The starting design is an antibody Fv whose heavy chain (HC) and light chain (LC) sit across helices and a strand of a bacterial Fis family transcriptional regulator. All structures and outcomes here are computed predictions, not laboratory measurements.

Target sequence: MRKTDKKRENALRTVLTDVCEIAQREYRGFEWLTHLVNYENFPRSLKIICIFNTNADLEQADTSALSELIRENLASIEVKIKDINQHVRFDTEEMCEYENNGKWNERLQ

Starting design: VH: QVQLQQSGPRLVRPSQTLSLTCAISGDSITDFLYSWSWIRQSPSRGLEWLGRTYYHNRWENEYAVSVKSRITVNPDTSRNQFTLQLNSVTPEDTALYYCARFDNSYPRPKGAYWGQGTLVTVSS VL: QSALTQPASVSGSPGQSITISCTGTSSDVDSRAVFTWYQQHPDKAPKVLLYYNSRRGSGVSSRFSGSKSGNTASLTISGLQAEDQADYHCSSYLGDGTYVFGGGTKLTVL

The two are predicted to dock like this:
């Protein structure tokens, strides 16, 4: 990883920790998130994956507001995203259990 | 249930390379939701995180500043294990060495699942 | 020294509450730091007590609680029991993405 990519990765970790804290407090059923990125195609390759416990919780969540929170936090570290909806994915533990026996690394590949 | 099993020599001469292996069962080393670390503990230094490897589209490594000139952490996907190599050891590298699985998602860090520990003595 | 400072030792009597602090002491530990607490009994590997400042690990008693203010994390153990006698370690990421531990705190139950 290049030195500038490491700085970017560390900045992402910082703001996504903040996003996670807010989401766990303000969104019922929000459990965890992760990010995937290929720095040779940045920021287009950046994906942020938000996991809720149940389909019912996700269905009731204001996912547009959560996506905007993510966009604002990315902007604070100078990562400018035109269409945040192409960079944020929502899913549930319930559906991963049903379709993939709880194996996220299979589901998210 | 994930389990981490360590192996390697317990006595290493000064100036040589310390090599330890951590075998993983119950999970895959390529699981991008986790990272794989080495940590050591000594009476004088307490717990020290040494470095990690993880797979996010490619293998990534991060190392503690104190050892980064001497350390390598290597994954072995065919054996589902990872290794520590610490070059040019001195008696100050005598410690109890642990491997551990850390979360690589948020909230981070949730903490680690630890191997059993390997006491390595560096002396002539 | 370490980027995270803990007291070397604390003590308490059975039934009392004690608090162990962990303070970031360098520019690499800021007010957004996220802390993990480990309990370690003699000859055992550390075990997660709290992560994300205050969340209990699996099977951890509600007697263990945590909080954070700025760059200082606190672990509180209420209703002290003899089996709480152990070493306690805090940890966090630094700003460069490296992980660090505090120096550890030995808790004695008298």
């Amino acid at each position: 990883m290049r030195k500038t990519d490491k700085k970017r990765e560390n900045a992402l970790r910082t703001v996504l920790t903040d996003v996670c804290e807010i989401a766990q407090r303000e969104y019922r059923g929000f459990e965890w998130l992760t990010h995937l990125v290929n720095y040779e195609n940045f920021p287009r390759s950046l994906k942020i994956i938000c996991i809720f416990n149940t389909n019912a919780d996700l269905e009731q969540a204001d996912t547009s507001a959560l996506s905007e929170l993510i966009r604002e936090n990315l902007a604070s570290i100078e990562v400018k995203i035109k269409d945040i909806n192409q960079h944020v994915r929502f899913d549930t533990e319930e559906m991963c259990e049903y379709e993939n026996n709880g194996k996220w690394n299979e589901r998210l590949q | 249930q994930v389990q981490l099993q360590q192996s390697g020599p317990r006595l290493v001469r000064p100036s040589q390379t310390l090599s330890l292996t951590c075998a993983i069962s119950g999970d895959s080393i390529t699981d991008f939701l986790y990272s794989w670390s080495w940590i050591r503990q000594s009476p004088s230094r307490g717990l020290e995180w040494l470095g990690r490897t993880y797979y996010h589209n490619r293998w990534e490594n991060e190392y503690a500043v104190s050892v980064k000139s001497r350390i390598t952490v290597n994954p072995d996907t065919s054996r589902n294990q990872f290794t520590l190599q610490l070059n040019s050891v001195t008696p100050e590298d005598t410690a109890l060495y642990y491997c551990a699985r850390f979360d690589n998602s948020y909230p981070r860090p949730k903490g680690a699942y630890w191997g059993q520990g390997t006491l390595v003595t560096v002396s002539s | 020294q370490s980027a995270l400072t803990q007291p070397a030792s604390v003590s308490g009597s059975p039934g009392q509450s004690i608090t162990i602090s962990c303070t970031g002491t360098s520019s690499d530990v800021d007010s957004r730091a996220v802390f993990t607490w480990y309990q370690q009994h003699p000859d055992k590997a550390p075990k997660v007590l709290l992560y994300y400042n205050s969340r209990r690990g699996s099977g951890v008693s509600s007697r263990f609680s945590g909080s954070k203010s700025g760059n200082t994390a606190s672990l509180t153990i209420s209703g002290l029991q003899a089996e709480d006698q152990a070493d306690y370690h805090c940890s966090s990421y630094l700003g460069d993405g490296t992980y660090v531990f505090g120096g550890g705190t030995k808790l004695t139950v008298l």

Binder residues are marked HC or LC and numbered sequentially along each chain; unmarked residues belong to the target. At the centre, HC Tyr106 lies between the helix bearing Arg13 and Cys20 and the strand bearing Leu33 and His35. HC Phe32 and HC Leu33 cover a neighbouring hydrophobic patch, while the light chain follows the helix from Asn10 to Gln24. Each variant is compared with the baseline, the best design so far.

## Variant 1: HC position 61

Is this binder improved by HC p.Asn61Tyr, which replaces a CDR-H2 asparagine that only grazes target Lys6?

Prediction: It appears not; binding is about the same, and the baseline stays. Tyrosine also just grazes Lys6, so its larger ring probably adds little useful surface.

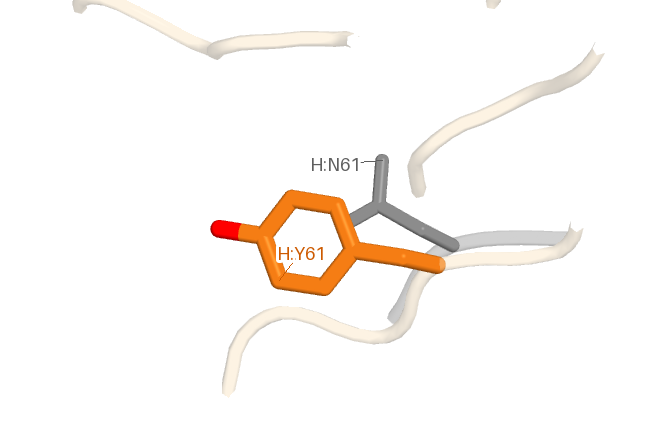
HC p.Asn61Tyr, with the old side chain gray and the new one orange; target residues, blue in close-ups, are too distant to be drawn here. Dashes in these pictures mark polar contacts in a single prediction; the text goes by what most predictions agree on, which may be fewer bonds.

## Variant 2: LC position 99

What is the binding outcome of LC p.Tyr99Leu, where the CDR-L3 tyrosine has no consistent contact with the target?

Prediction: Improved binding, and the substitution joins the baseline. Leucine makes no lasting contact either, but LC Val34 now rests against target Thr17. The smaller side chain may help indirectly by letting nearby loops settle differently.

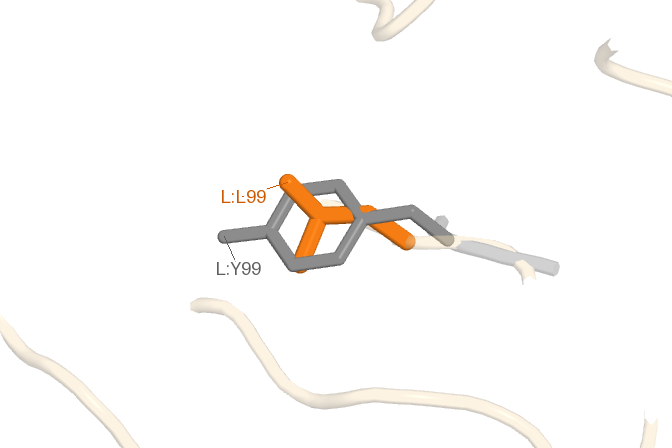
LC p.Tyr99Leu, with no target residue near enough to show.

## Variant 3: LC position 97

Suppose I order LC p.Gly97Tyr, replacing a CDR-L3 glycine that brushes target Asn10 and Arg13. Should I expect better or worse binding than the baseline?

Prediction: Worse; binding drops. Tyrosine presses against both residues and hydrogen-bonds to Thr14, including its backbone. However, the backbone hydrogen bond from LC Asp96 to Asn10 goes, as does packing of LC Val34 and LC Tyr52 against Thr17. Making room for the ring seems to disturb the existing fit.

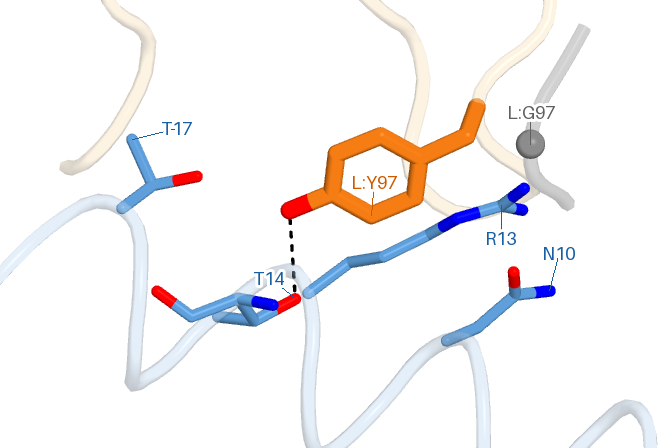
LC p.Gly97Tyr beside target Asn10, Arg13, Thr14 and Thr17.

## Variant 4: HC position 58

Following HC p.Arg58Phe, at a CDR-H2 arginine that scarcely reaches target Met1, how does the binder compare with the baseline?

Prediction: It binds far worse. Phenylalanine meets Tyr39, and HC Asn104 gains a hydrogen bond to Arg13. But Arg13 loses its salt bridge with HC Glu62 and its proximity to HC Arg52, and HC Tyr106 stops packing against His35. The original arginine may help organise the interface despite touching so little of it.

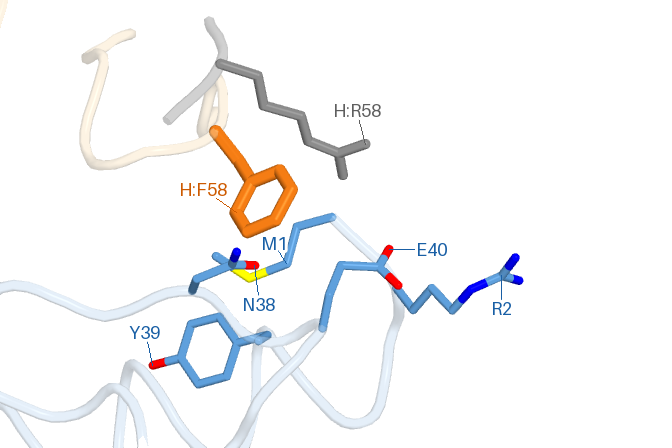
HC p.Arg58Phe with target Met1, Arg2, Asn38, Tyr39 and Glu40.

## Variant 5: LC position 97

Does LC p.Gly97Arg, at the glycine lightly touching target Asn10 and Arg13, improve this binder?

Prediction: It appears not; binding worsens. Arginine lies against both residues, putting a positive charge beside Arg13, which loses its hydrogen bond with HC Tyr54 and salt bridge with HC Glu62. Repulsion may contribute, but since neutral tyrosine also does harm, glycine's small size or backbone freedom is the likelier requirement.

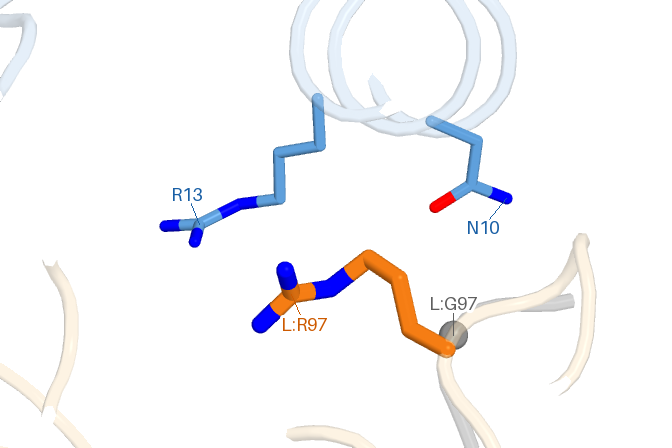
LC p.Gly97Arg beside target Asn10 and Arg13.

## Variant 6: HC position 31

How would you characterise binding after HC p.Asp31Tyr, which replaces a CDR-H1 aspartate resting on target Asn105?

Prediction: Impaired binding. Tyrosine keeps that contact and adds none. Elsewhere, packing is lost between HC Pro107 and Gln24, and between Thr17 and both LC Val34 and LC Tyr52. The bulkier residue may shift how the binder sits on the helix.

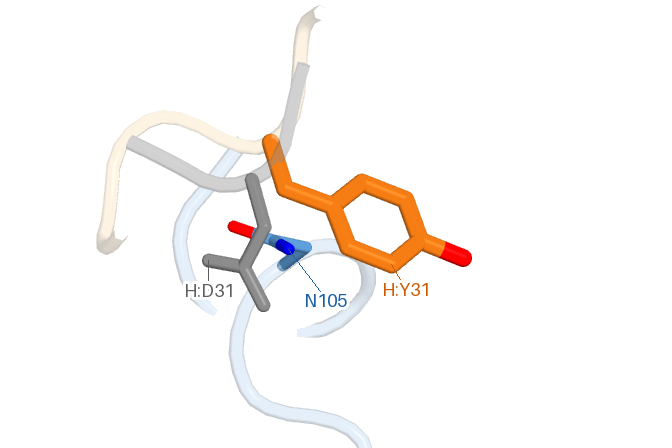
HC p.Asp31Tyr next to target Asn105.

## Variant 7: HC position 58

If I order HC p.Arg58Met, giving up the arginine that skims target Met1, will binding be better or worse than the baseline?

Prediction: Much worse; binding drops sharply. Methionine finds no stable partner. HC Arg52 and HC Arg108 are no longer near Arg13, and HC Arg108 meets Trp32. With two differently shaped hydrophobic replacements both faring badly, arginine's charge or hydrogen bonding probably matters, though its direct contacts do not show how.

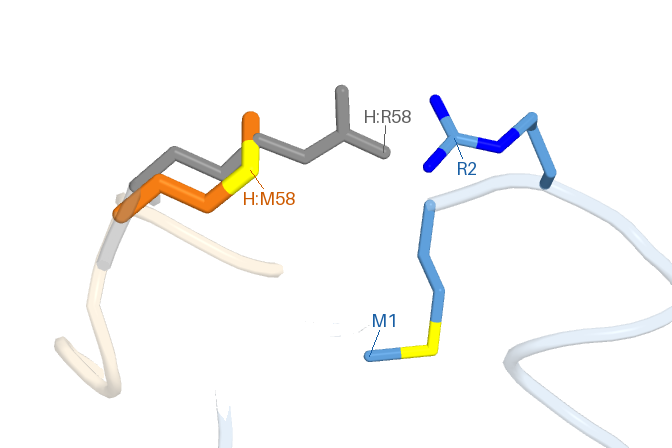
HC p.Arg58Met with target Met1 and Arg2.

## Variant 8: LC position 30

After LC p.Asp30Gly, which removes a CDR-L1 side chain with no regular target contact, how does binding compare with the baseline?

Prediction: The variant binds better and becomes the baseline. Glycine also stays clear of the target, so contacts do not explain the gain. Added loop flexibility or the removal of a negative charge could be responsible.

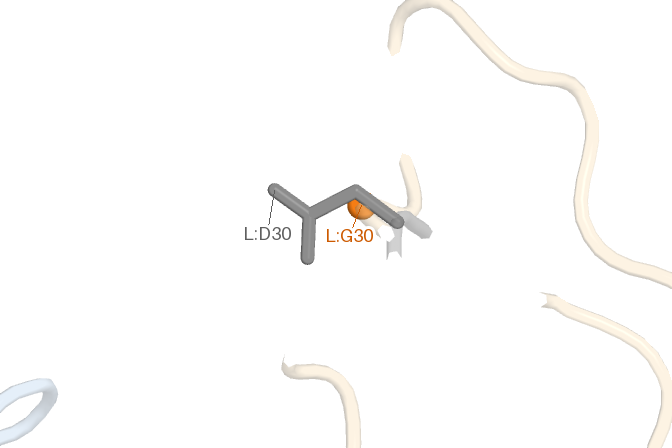
LC p.Asp30Gly, with no target residue within drawing range.

## Variant 9: HC position 107

Is the binder improved by HC p.Pro107Asp, at a CDR-H3 proline nestled against target Cys20 and Trp32?

Prediction: It appears not; binding weakens. Aspartate holds neither contact, and neighbouring HC Tyr106 loses Cys20 too. Gains elsewhere, including a salt bridge from HC Lys110 to Glu93, do not compensate. A carboxylate probably suits this nonpolar spot poorly, and the loop may miss proline's rigidity.

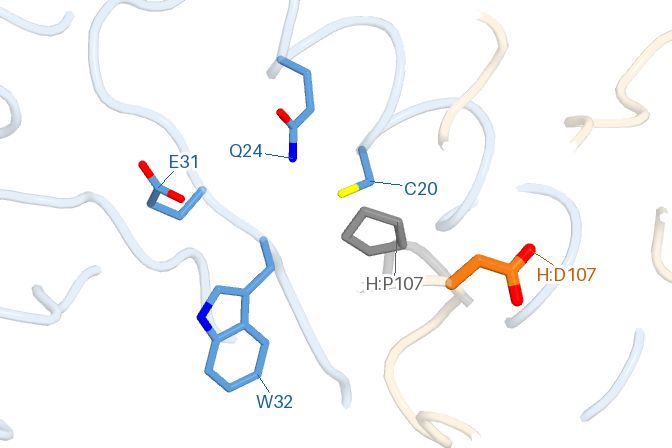
HC p.Pro107Asp among target Cys20, Gln24, Glu31 and Trp32.

## Variant 10: LC position 55

What happens to binding with LC p.Arg55Gln, where the CDR-L2 arginine leans on target Gln24 and hydrogen-bonds to it?

Prediction: Essentially unchanged binding, so the baseline keeps arginine. Glutamine loses the packing but preserves a hydrogen bond to Gln24, suggesting that a neutral polar partner is enough.

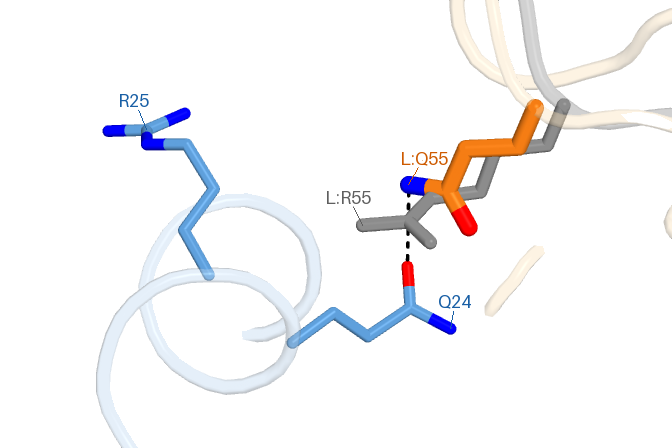
LC p.Arg55Gln near target Gln24 and Arg25.

## Variant 11: HC position 107

Before I order HC p.Pro107His, which replaces the proline against target Cys20 and Trp32, is it likely to bind better or worse than the baseline?

Prediction: Far worse; binding falls steeply. Histidine contacts Cys20 and Gln24, hydrogen-bonding to the latter, but leaves Trp32. Arg13 trades its bonds with HC Tyr54 and HC Glu62 for one to the HC Asn104 backbone. Both replacements at this position suggest that proline's compact ring matters for shaping the loop and fitting Trp32.

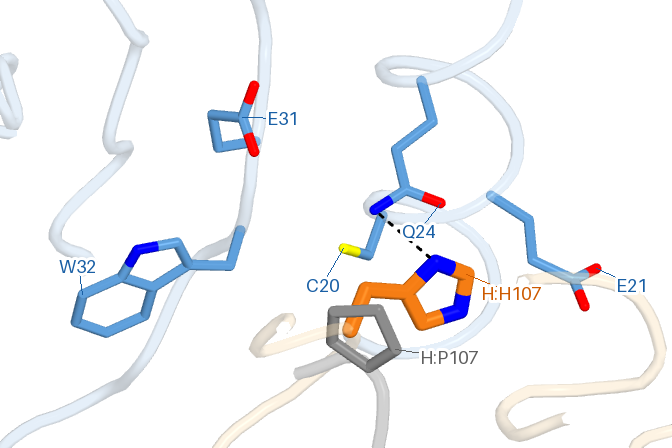
HC p.Pro107His among target Cys20, Glu21, Gln24, Glu31 and Trp32.

## Variant 12: HC position 109

Following HC p.Pro109Glu, at a CDR-H3 proline with no persistent target contact, how does the binder compare with the baseline?

Prediction: It binds better, and the substitution is carried forward. Glutamate only brushes Thr17, which loses packing with HC Tyr106 and LC Val34 and its backbone hydrogen bond with LC Tyr52. These changes do not account for the gain. One possibility is that a negative charge helps between HC Arg108 and HC Lys110.

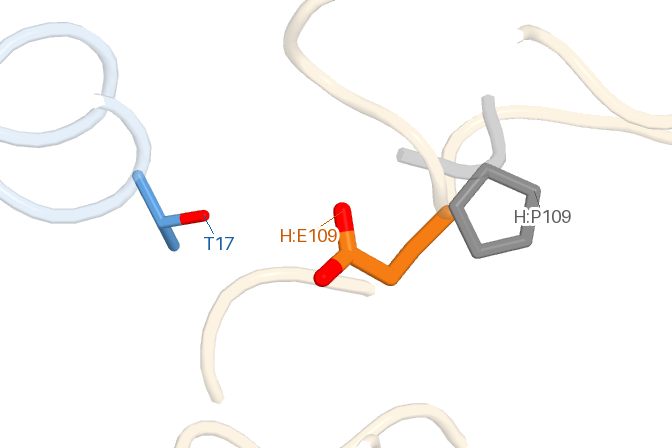
HC p.Pro109Glu beside target Thr17.

## Variant 13: HC position 109

Does HC p.Glu109Lys, reversing the charge of the glutamate that grazes target Thr17, improve the binder?

Prediction: It appears not; binding worsens, and glutamate stays. Lysine has no stable target contact, although HC Tyr106, LC Val34 and LC Tyr52 regain their interactions with Thr17. Charge at this position therefore seems to matter more than those contacts.

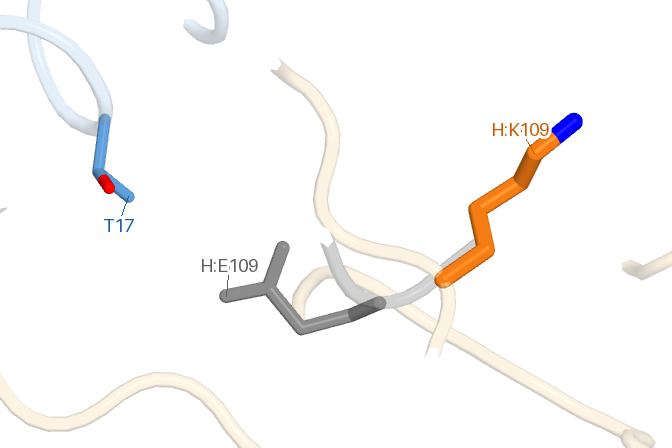
HC p.Glu109Lys beside target Thr17.

## Variant 14: HC position 105

What is the effect on binding of HC p.Ser105Arg, at a CDR-H3 serine lying against target Trp32 and Thr34?

Prediction: Binding is about the same, and serine is retained. Arginine keeps Trp32 but loses Thr34, while LC Val34 picks up Thr17. Its long side chain may lie along the tryptophan ring well enough to break even.

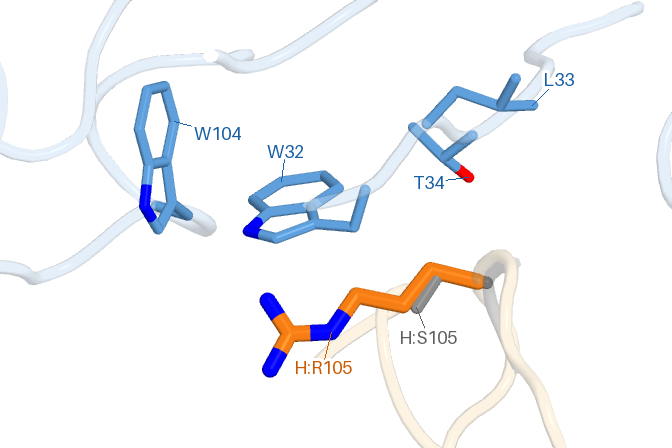
HC p.Ser105Arg with target Trp32, Leu33, Thr34 and Trp104.

## Variant 15: LC position 34

Say I order LC p.Val34Thr, changing a CDR-L1 valine now in only faint contact with target Thr17. Does it bind better or worse than the baseline?

Prediction: Neither; it is about the same, and valine stays. Threonine touches Thr17 just as faintly. The two side chains have similar shapes, and the added hydroxyl apparently finds no partner on the target.

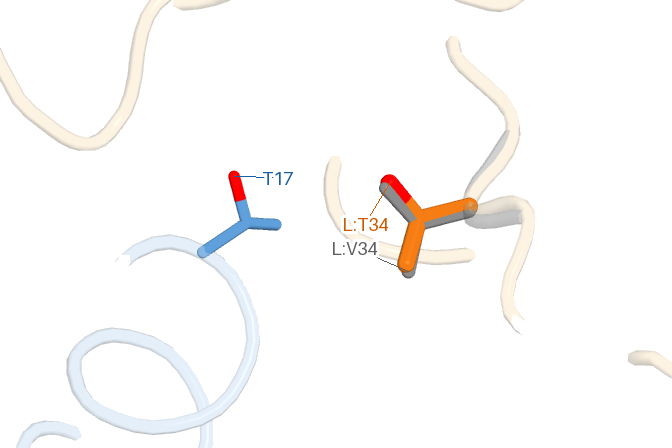
LC p.Val34Thr next to target Thr17.

## Variant 16: HC position 32

After HC p.Phe32Ile, replacing a CDR-H1 ring that spans target Leu36, Asn105, Leu108 and Gln109, how does the binder compare with the baseline?

Prediction: It binds comparably, and the baseline stands. Isoleucine retains only Leu108, which HC Leu33 now also contacts. Covering that leucine may matter more than having an aromatic ring.

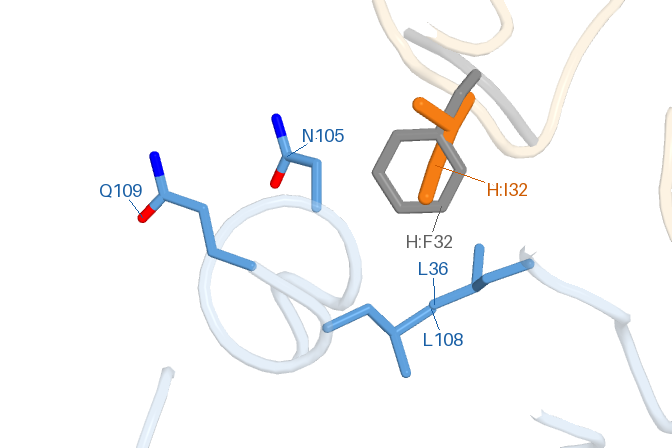
HC p.Phe32Ile with target Leu36, Asn105, Leu108 and Gln109.

## Variant 17: HC position 105

Is this binder improved by HC p.Ser105Gln, at the serine resting on target Trp32 and Thr34?

Prediction: It appears not; binding worsens. Glutamine keeps both contacts, and LC Val34 and LC Tyr52 gain interactions with Thr17. The contacts leave the decline unexplained, and size alone is an unlikely cause because arginine is tolerated.

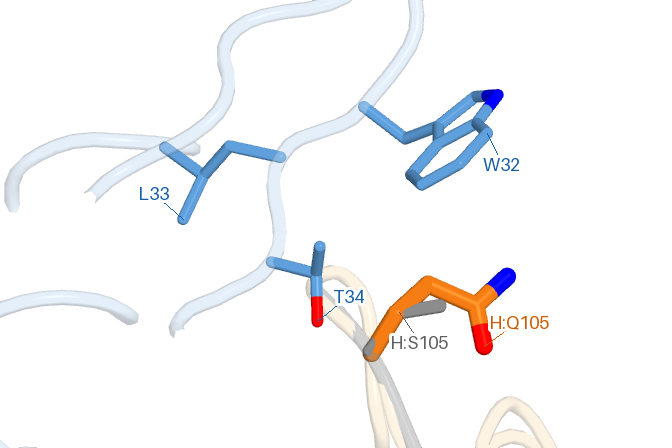
HC p.Ser105Gln with target Trp32, Leu33 and Thr34.

## Which design comes out best?

The best design combines LC p.Tyr99Leu, LC p.Asp30Gly and HC p.Pro109Glu. It is predicted to bind far better than the start, and its interface is modelled with confidence.

Final design: VH: QVQLQQSGPRLVRPSQTLSLTCAISGDSITDFLYSWSWIRQSPSRGLEWLGRTYYHNRWENEYAVSVKSRITVNPDTSRNQFTLQLNSVTPEDTALYYCARFDNSYPREKGAYWGQGTLVTVSS VL: QSALTQPASVSGSPGQSITISCTGTSSDVGSRAVFTWYQQHPDKAPKVLLYYNSRRGSGVSSRFSGSKSGNTASLTISGLQAEDQADYHCSSYLGDGTLVFGGGTKLTVL

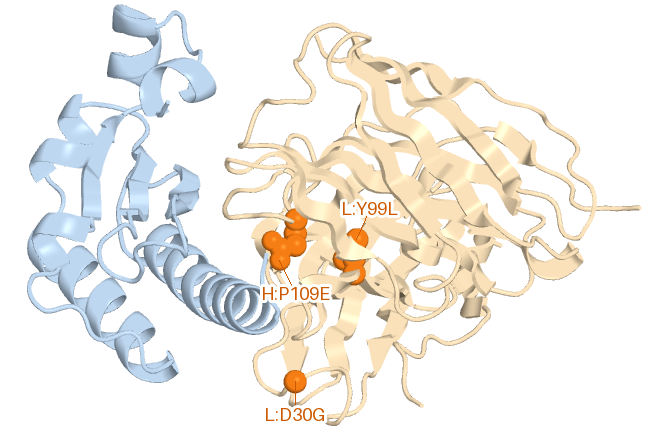
The whole final complex, with the target pale blue, the binder pale orange and the side chains that differ from the start as orange spheres.

## What does this target want from a binder?

The predictions favour a CDR-H3 that fits between helix and strand. HC Tyr106, never substituted here, supplies broad aromatic packing and hydrogen bonds to His35 and the Leu33 backbone, while compact HC Pro107 meets Cys20 and Trp32. Hydrophobic residues at HC 32 and HC 33 cover the patch around Trp104 and Leu108, with either phenylalanine or isoleucine serving at HC 32.

Around this core, the favoured designs offer polar partners: HC Tyr54 and HC Glu62 for Arg13, LC Arg32 for Asp18, the LC Asp96 backbone for Asn10, and arginine or glutamine at LC 55 for Gln24. Positions with little direct contact matter too. There the predictions prefer arginine at HC 58, glutamate at HC 109, leucine at LC 99 and glycine at LC 30 and LC 97.

They argue against hydrophobic replacements at HC 58, bulk at LC 97, aspartate or histidine at HC 107, tyrosine at HC 31, glutamine at HC 105 and lysine at HC 109. New contacts do not guarantee a gain: every variant that breaks the salt bridge between HC Glu62 and target Arg13 is predicted to bind worse, whatever it adds elsewhere.